# Fitting a minibinder to a gamma-glutamylcyclotransferase family protein

How can a helix cover a surface that mixes greasy side chains with charges of both signs? Burying nonpolar groups is usually favorable, but stripping water from a charge is costly unless a partner compensates. Our target, a gamma-glutamylcyclotransferase family protein from Comamonadaceae, poses this problem across a site built from loops, strands and helices.

Target sequence: MTLLFVYGSLKEGYPNAHVNRGRRLPGEYRTAMPYPMHLVESVLPCLFLAPGKGLPVKGQLFEVDDAALAAMDALERIGEPGGYQRVAIDVVPLDAPERPVQAFVYVQDPALLEREGPHPGPIDEYTPEHAKALRW

Starting 63-residue binder: MKLSLYDYFMIFLLEKIMFFLRIRMQDLREAEGSEETEREYEEAEKNYKDLRRRIRRIRREAQ

All structures and binding outcomes here come from computation, not laboratory measurement. Each variant is compared with the parent sequence, meaning the best design so far.

## The first helix and its flanking salt bridges

Looking at Y6A with R54H, the predicted binding verdict is unfavorable. Binder Tyr6 lies against target Leu112 and Arg115 and hydrogen-bonds to the Glu116 backbone, whereas alanine only grazes Arg115. On the binder's second helix, His54 loses arginine's salt bridge to target Glu41. Either loss could be responsible.

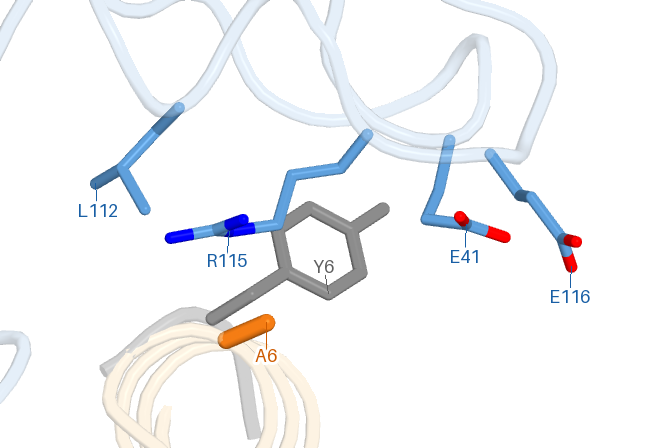
Y6A near target Leu112, Arg115 and Glu116, with the old side chain gray, the new one orange and target residues blue. Each close-up shows one of several predicted models, with close polar atoms joined by dashes; some don't hold up in repeat predictions, and the text doesn't count them.

The next variant carries I17M and I23E; predicted affinity roughly matches the parent sequence. Methionine preserves isoleucine's contacts with target Leu44 and Trp136, as suits a nonpolar replacement. Binder Glu23 scarcely reaches target His18, suggesting that the original contact there contributes little.

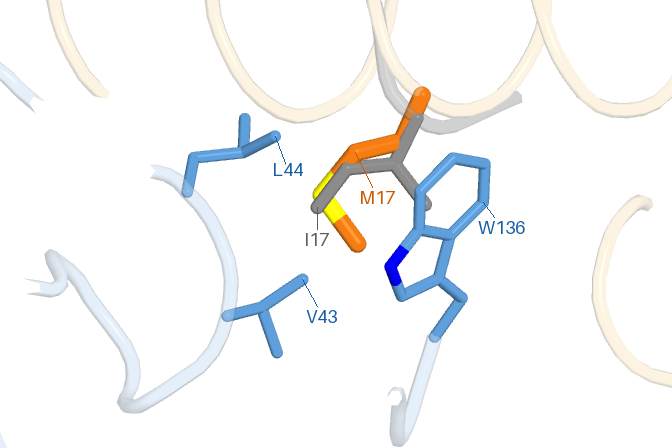
I17M beside target Val43, Leu44 and Trp136.

Consider F12M with R54Y. Relative to the parent sequence, computed affinity is lowered. Binder Phe12 spreads across target Glu76, Arg77, Gly83 and Tyr84, while the narrower methionine keeps only Arg77 and Tyr84. The bridge to target Glu41 also disappears, so we cannot blame the missing ring alone.

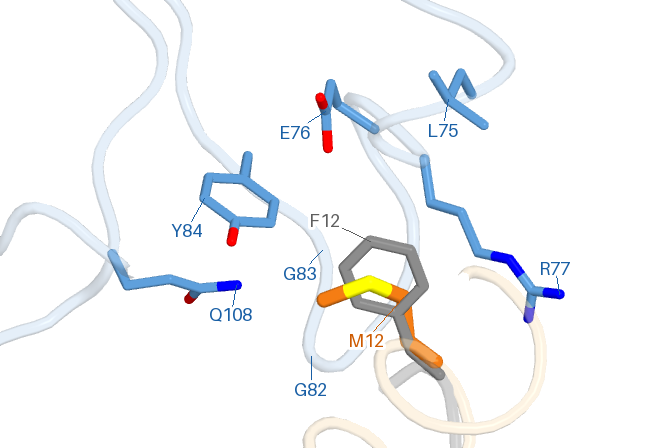
F12M among target Glu76, Arg77, Gly83 and Tyr84.

Note that L5S with F12Y is expected to weaken the complex. Binder Tyr12 retains the ring contacts and adds hydrogen bonds to target Glu76 and the Leu75 backbone. Serine, however, gives up most of leucine's packing against target Pro81 and Leu112. New hydrogen bonds need not bring a net gain, since they replace bonds to water.

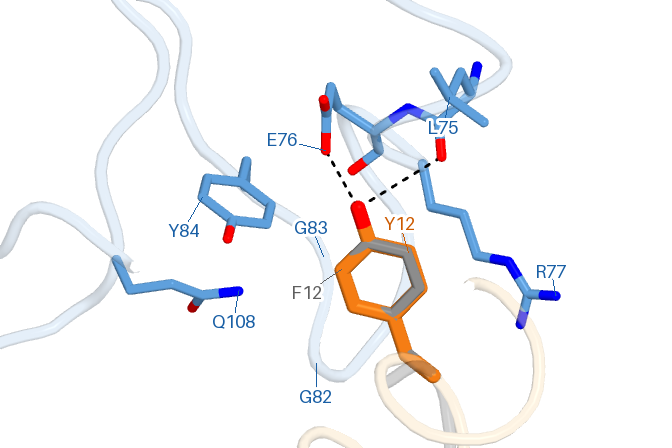
F12Y near target Leu75, Glu76, Arg77 and Tyr84.

In the event of Y6K with F9Y, predicted affinity decreases sharply. Binder Lys6 keeps only the contact with target Arg115. Binder Tyr9 hydrogen-bonds to target Asp109 but leaves Val40 and Cys46, and binder Leu5 loses its packing. Together, the changes seem to loosen this end of the helix.

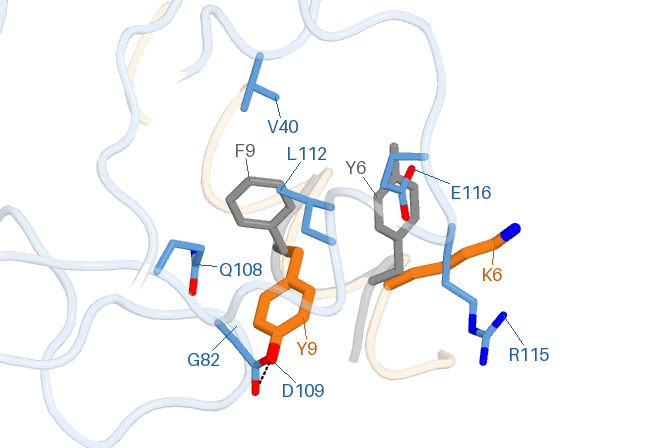
F9Y and Y6K with target Val40, Asp109, Leu112 and Arg115.

Y8H and R54K, when placed in the parent sequence, leave modelled binding about where it was. Histidine rests on target Pro81 as tyrosine does. Lysine hardly reaches target Glu41, so a nearby positive charge may suffice without a steady salt bridge.

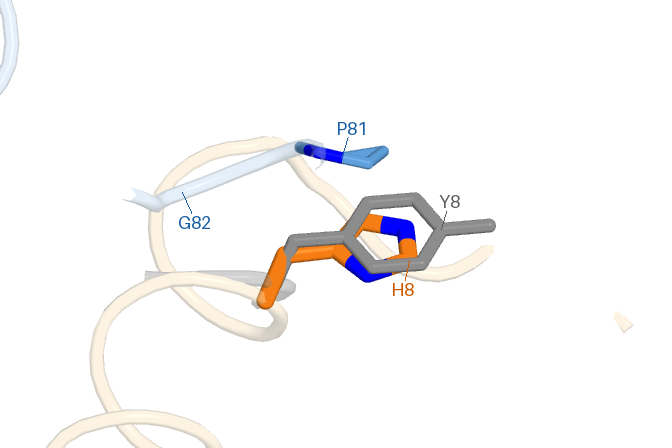
Y8H beside target Pro81 and Gly82.

For E15W with R54H, the computed verdict is unfavorable. Tryptophan still lies against target Arg77 but cannot replace glutamate's salt bridge, and binder His54 only brushes target Glu41. Poorer charge pairing at either place could explain the decline.

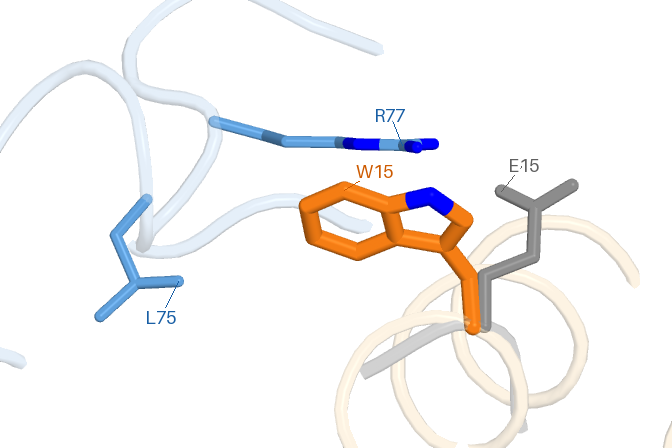
E15W beside target Leu75 and Arg77.

## The packing face and the Pro81 loop

With F9Y and F20L on the binder, predicted affinity stays near that of the parent sequence. Binder Tyr9 again bonds to target Asp109, while position 20 trades target Leu10, Asn16, Val19 and Trp136 for Pro15 and Leu134. Because F9Y is tolerated here, the earlier sharp drop probably involves Y6K, alone or in combination.

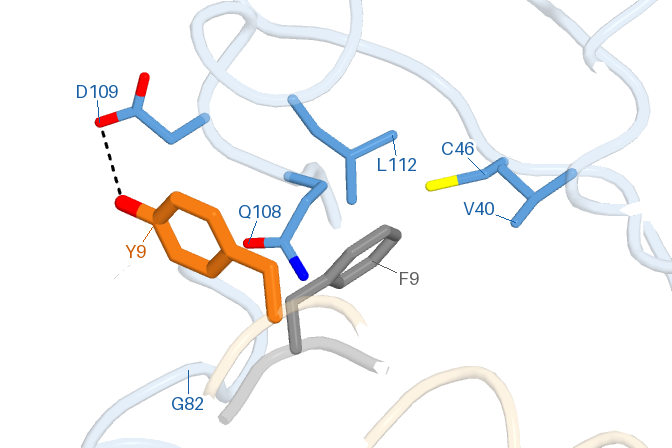
F9Y among target Val40, Gln108, Asp109 and Leu112.

Consider Y8H with F20M. Computed affinity is neither appreciably raised nor lowered. Histidine keeps target Pro81, and methionine settles against target Pro15 and Leu44. Despite its broad contacts, the binder's Phe20 ring appears replaceable.

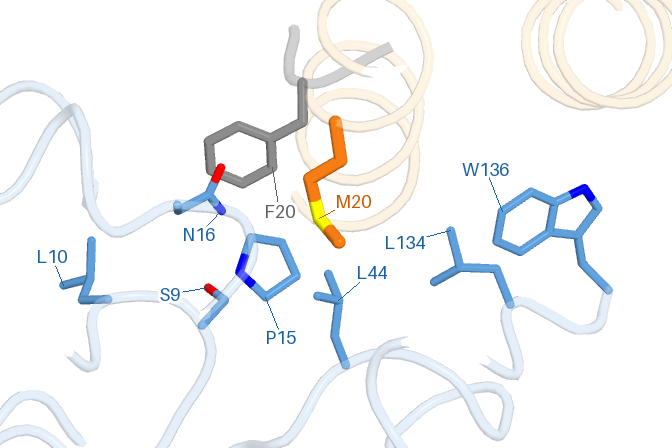
F20M near target Pro15, Asn16, Leu44 and Trp136.

M10F with L13Q is expected to leave the complex about as stable as before. Phenylalanine takes over methionine's contact with target Glu41, and glutamine preserves leucine's contacts with target Val40 and Leu44. Binder Tyr6 loses its hydrogen bond to target Glu116, hinting that its ring matters more than that bond.

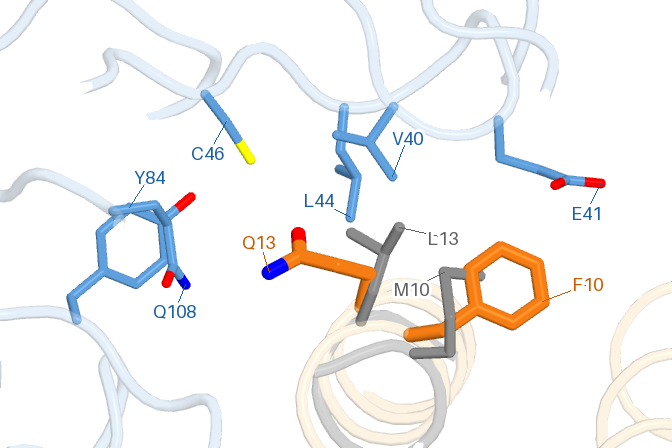
L13Q and M10F with target Val40, Glu41 and Leu44.

Given Y8R with R54K, modelled affinity essentially stays put. Arginine also lies on target Pro81, which seems not to require an aromatic partner. This time binder Lys54 maintains the salt bridge to target Glu41.

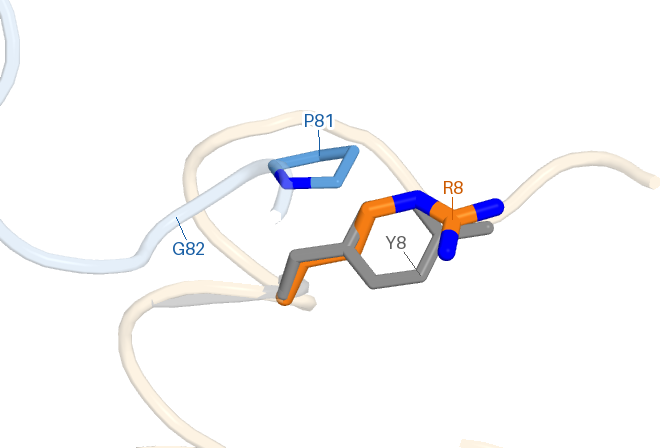
Y8R beside target Pro81 and Gly82.

## Around target Glu76, Glu41 and Arg77

Y8L and K16T, placed in the parent sequence, shift predicted binding very unfavorably. Leucine keeps the contact with target Pro81. Binder Lys16 runs along target Leu75 and pairs with Glu76, and short, uncharged threonine does neither. Binder Leu5, Glu15 and Phe19 also lose contacts. Since position 8 tolerates other replacements, K16T is the likelier cause.

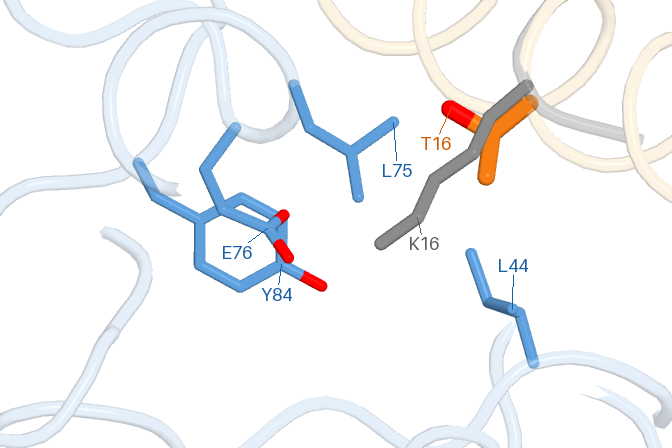
K16T near target Leu44, Leu75 and Glu76.

Looking at M10R with I23R, the predicted verdict is favorable. Binder Arg10 keeps methionine's packing against target Glu41 and adds a salt bridge, joining binder Arg54 at that carboxylate. Position 23 moves from target His18 to Val19, while binder Phe9 gains target Phe48 and binder Ile17 gains target Leu134. The added charge pair is a plausible explanation, although neither change is tested alone. Both enter the parent sequence.

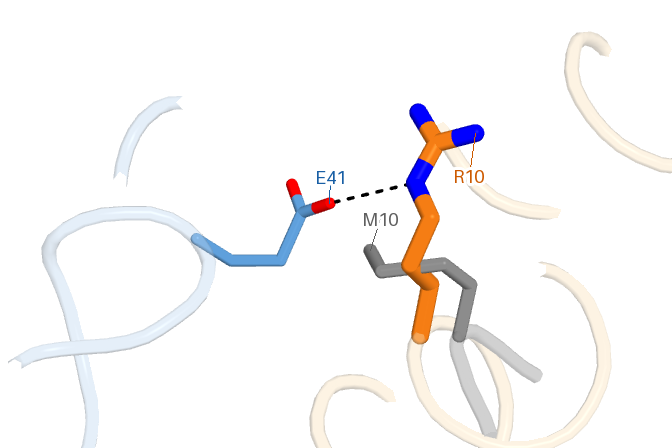
M10R beside target Glu41.

The next variant carries E15R and F20W; computed affinity falls far below the new parent sequence. No reliable binding arrangement emerges, so contacts cannot explain the result. In principle, arginine would put a like charge opposite target Arg77, and tryptophan might crowd the space near target Asn16 and Val19.

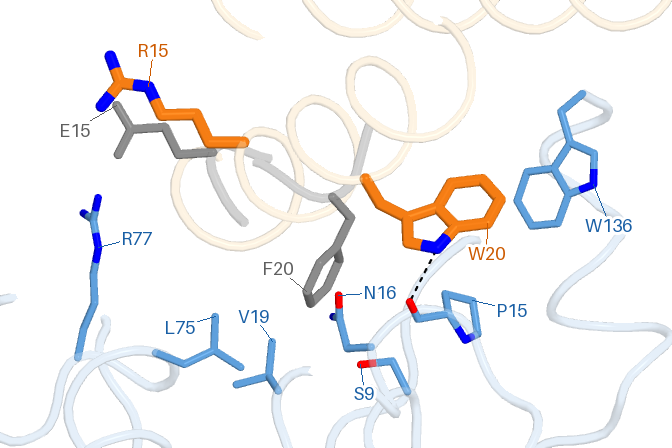
F20W and E15R with target Asn16, Val19, Arg77 and Trp136.

Consider R10H with R54M. Relative to the parent sequence, predicted affinity is lowered. Histidine still touches target Glu41, but methionine finds no lasting partner, and both salt bridges vanish. A new hydrogen bond from binder Tyr6 to Glu41 apparently cannot compensate, supporting a preference for positive charge here.

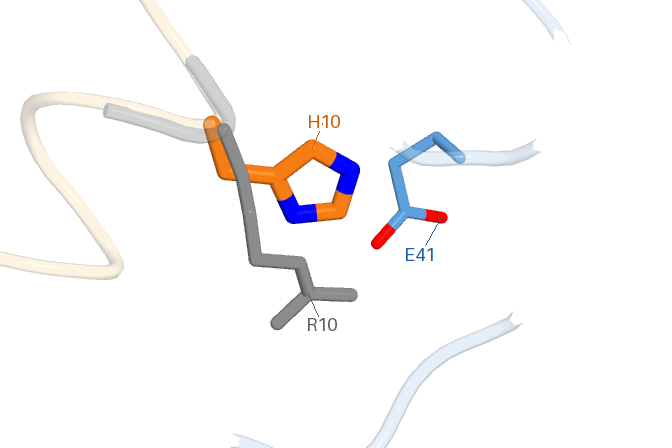
R10H beside target Glu41.

## Around target Tyr84 and the Pro15 loop

Note that L13H with F20I is expected to strengthen the complex. Binder His13 keeps target Val40 and Leu44, gives up Cys46, and both touches and hydrogen-bonds to Tyr84. The smaller Ile20 exchanges phenylalanine's broad contacts for target Pro15 and Asn16. Binder Tyr6 also gains a hydrogen bond to target His119. Polar pairing, an easier fit or both may account for the gain, and both changes join the parent sequence.

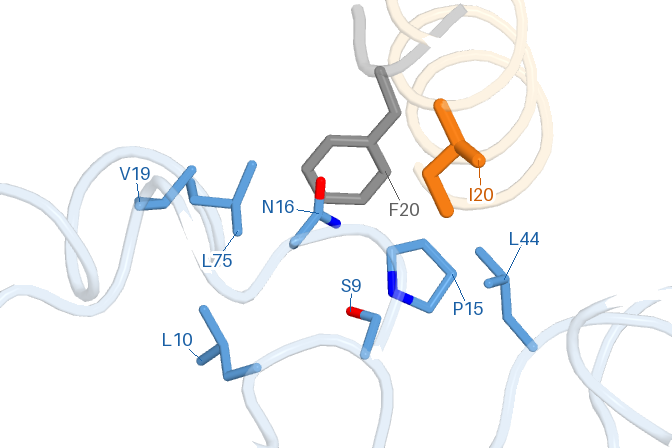
F20I near target Pro15, Asn16 and Val19.

In the event of Y8H with F12Q, affinity is predicted to stay about level. Histidine retains target Pro81, but glutamine keeps only target Arg77 from phenylalanine's patch. The contacts do not explain this tolerance, which cautions against calling binder Phe12 essential. Neither change is carried forward.

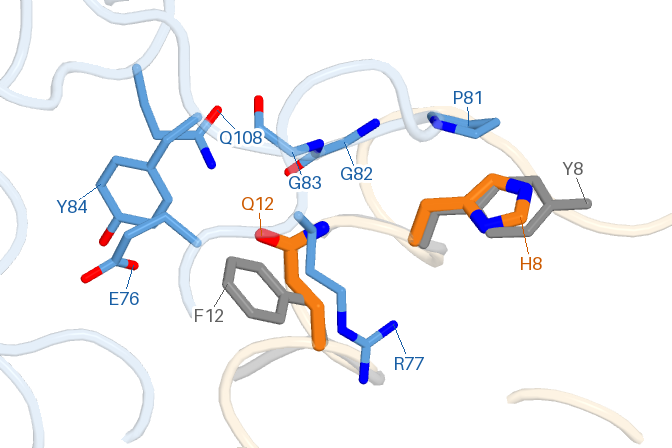
F12Q and Y8H with target Arg77, Pro81 and Tyr84.

## The whole interface

The best design combines M10R, L13H, F20I and I23R. Its interface is modelled with confidence, and its predicted binding is far better than that of the starting design.

Final sequence: MKLSLYDYFRIFHLEKIMFILRRRMQDLREAEGSEETEREYEEAEKNYKDLRRRIRRIRREAQ

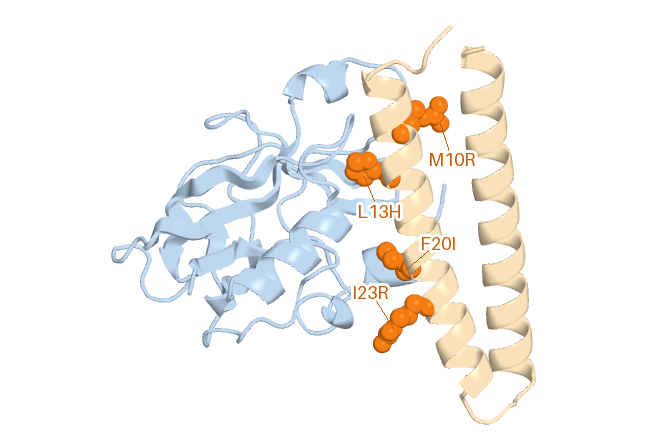
The final complex, with the target pale blue, the binder pale orange and side chains that differ from the start as orange spheres.

The predictions favor a helix that answers the target's charges. Binder Arg10 and Arg54 pair with target Glu41, binder Lys16 with target Glu76, and binder Glu15 with target Arg77. Lysine appears adequate at position 54.

For packing, they favor aromatic rings at binder positions 6 and 9, near target Leu112, and a nonpolar side chain at 17 against target Leu44 and Trp136. Histidine at binder position 13, bonding to target Tyr84, does well in combination with isoleucine at 20. Binder positions 8 and 23 accept varied chemistry, while the evidence at 12 is mixed.

Because the changes come in pairs, the warnings remain inferences. On the binder, the predictions discourage removing the Tyr6 ring, replacing Lys16 with a short neutral residue, losing the positive charge at 54, or giving up the acid at 15, especially when charge reversal there accompanies extra bulk at 20.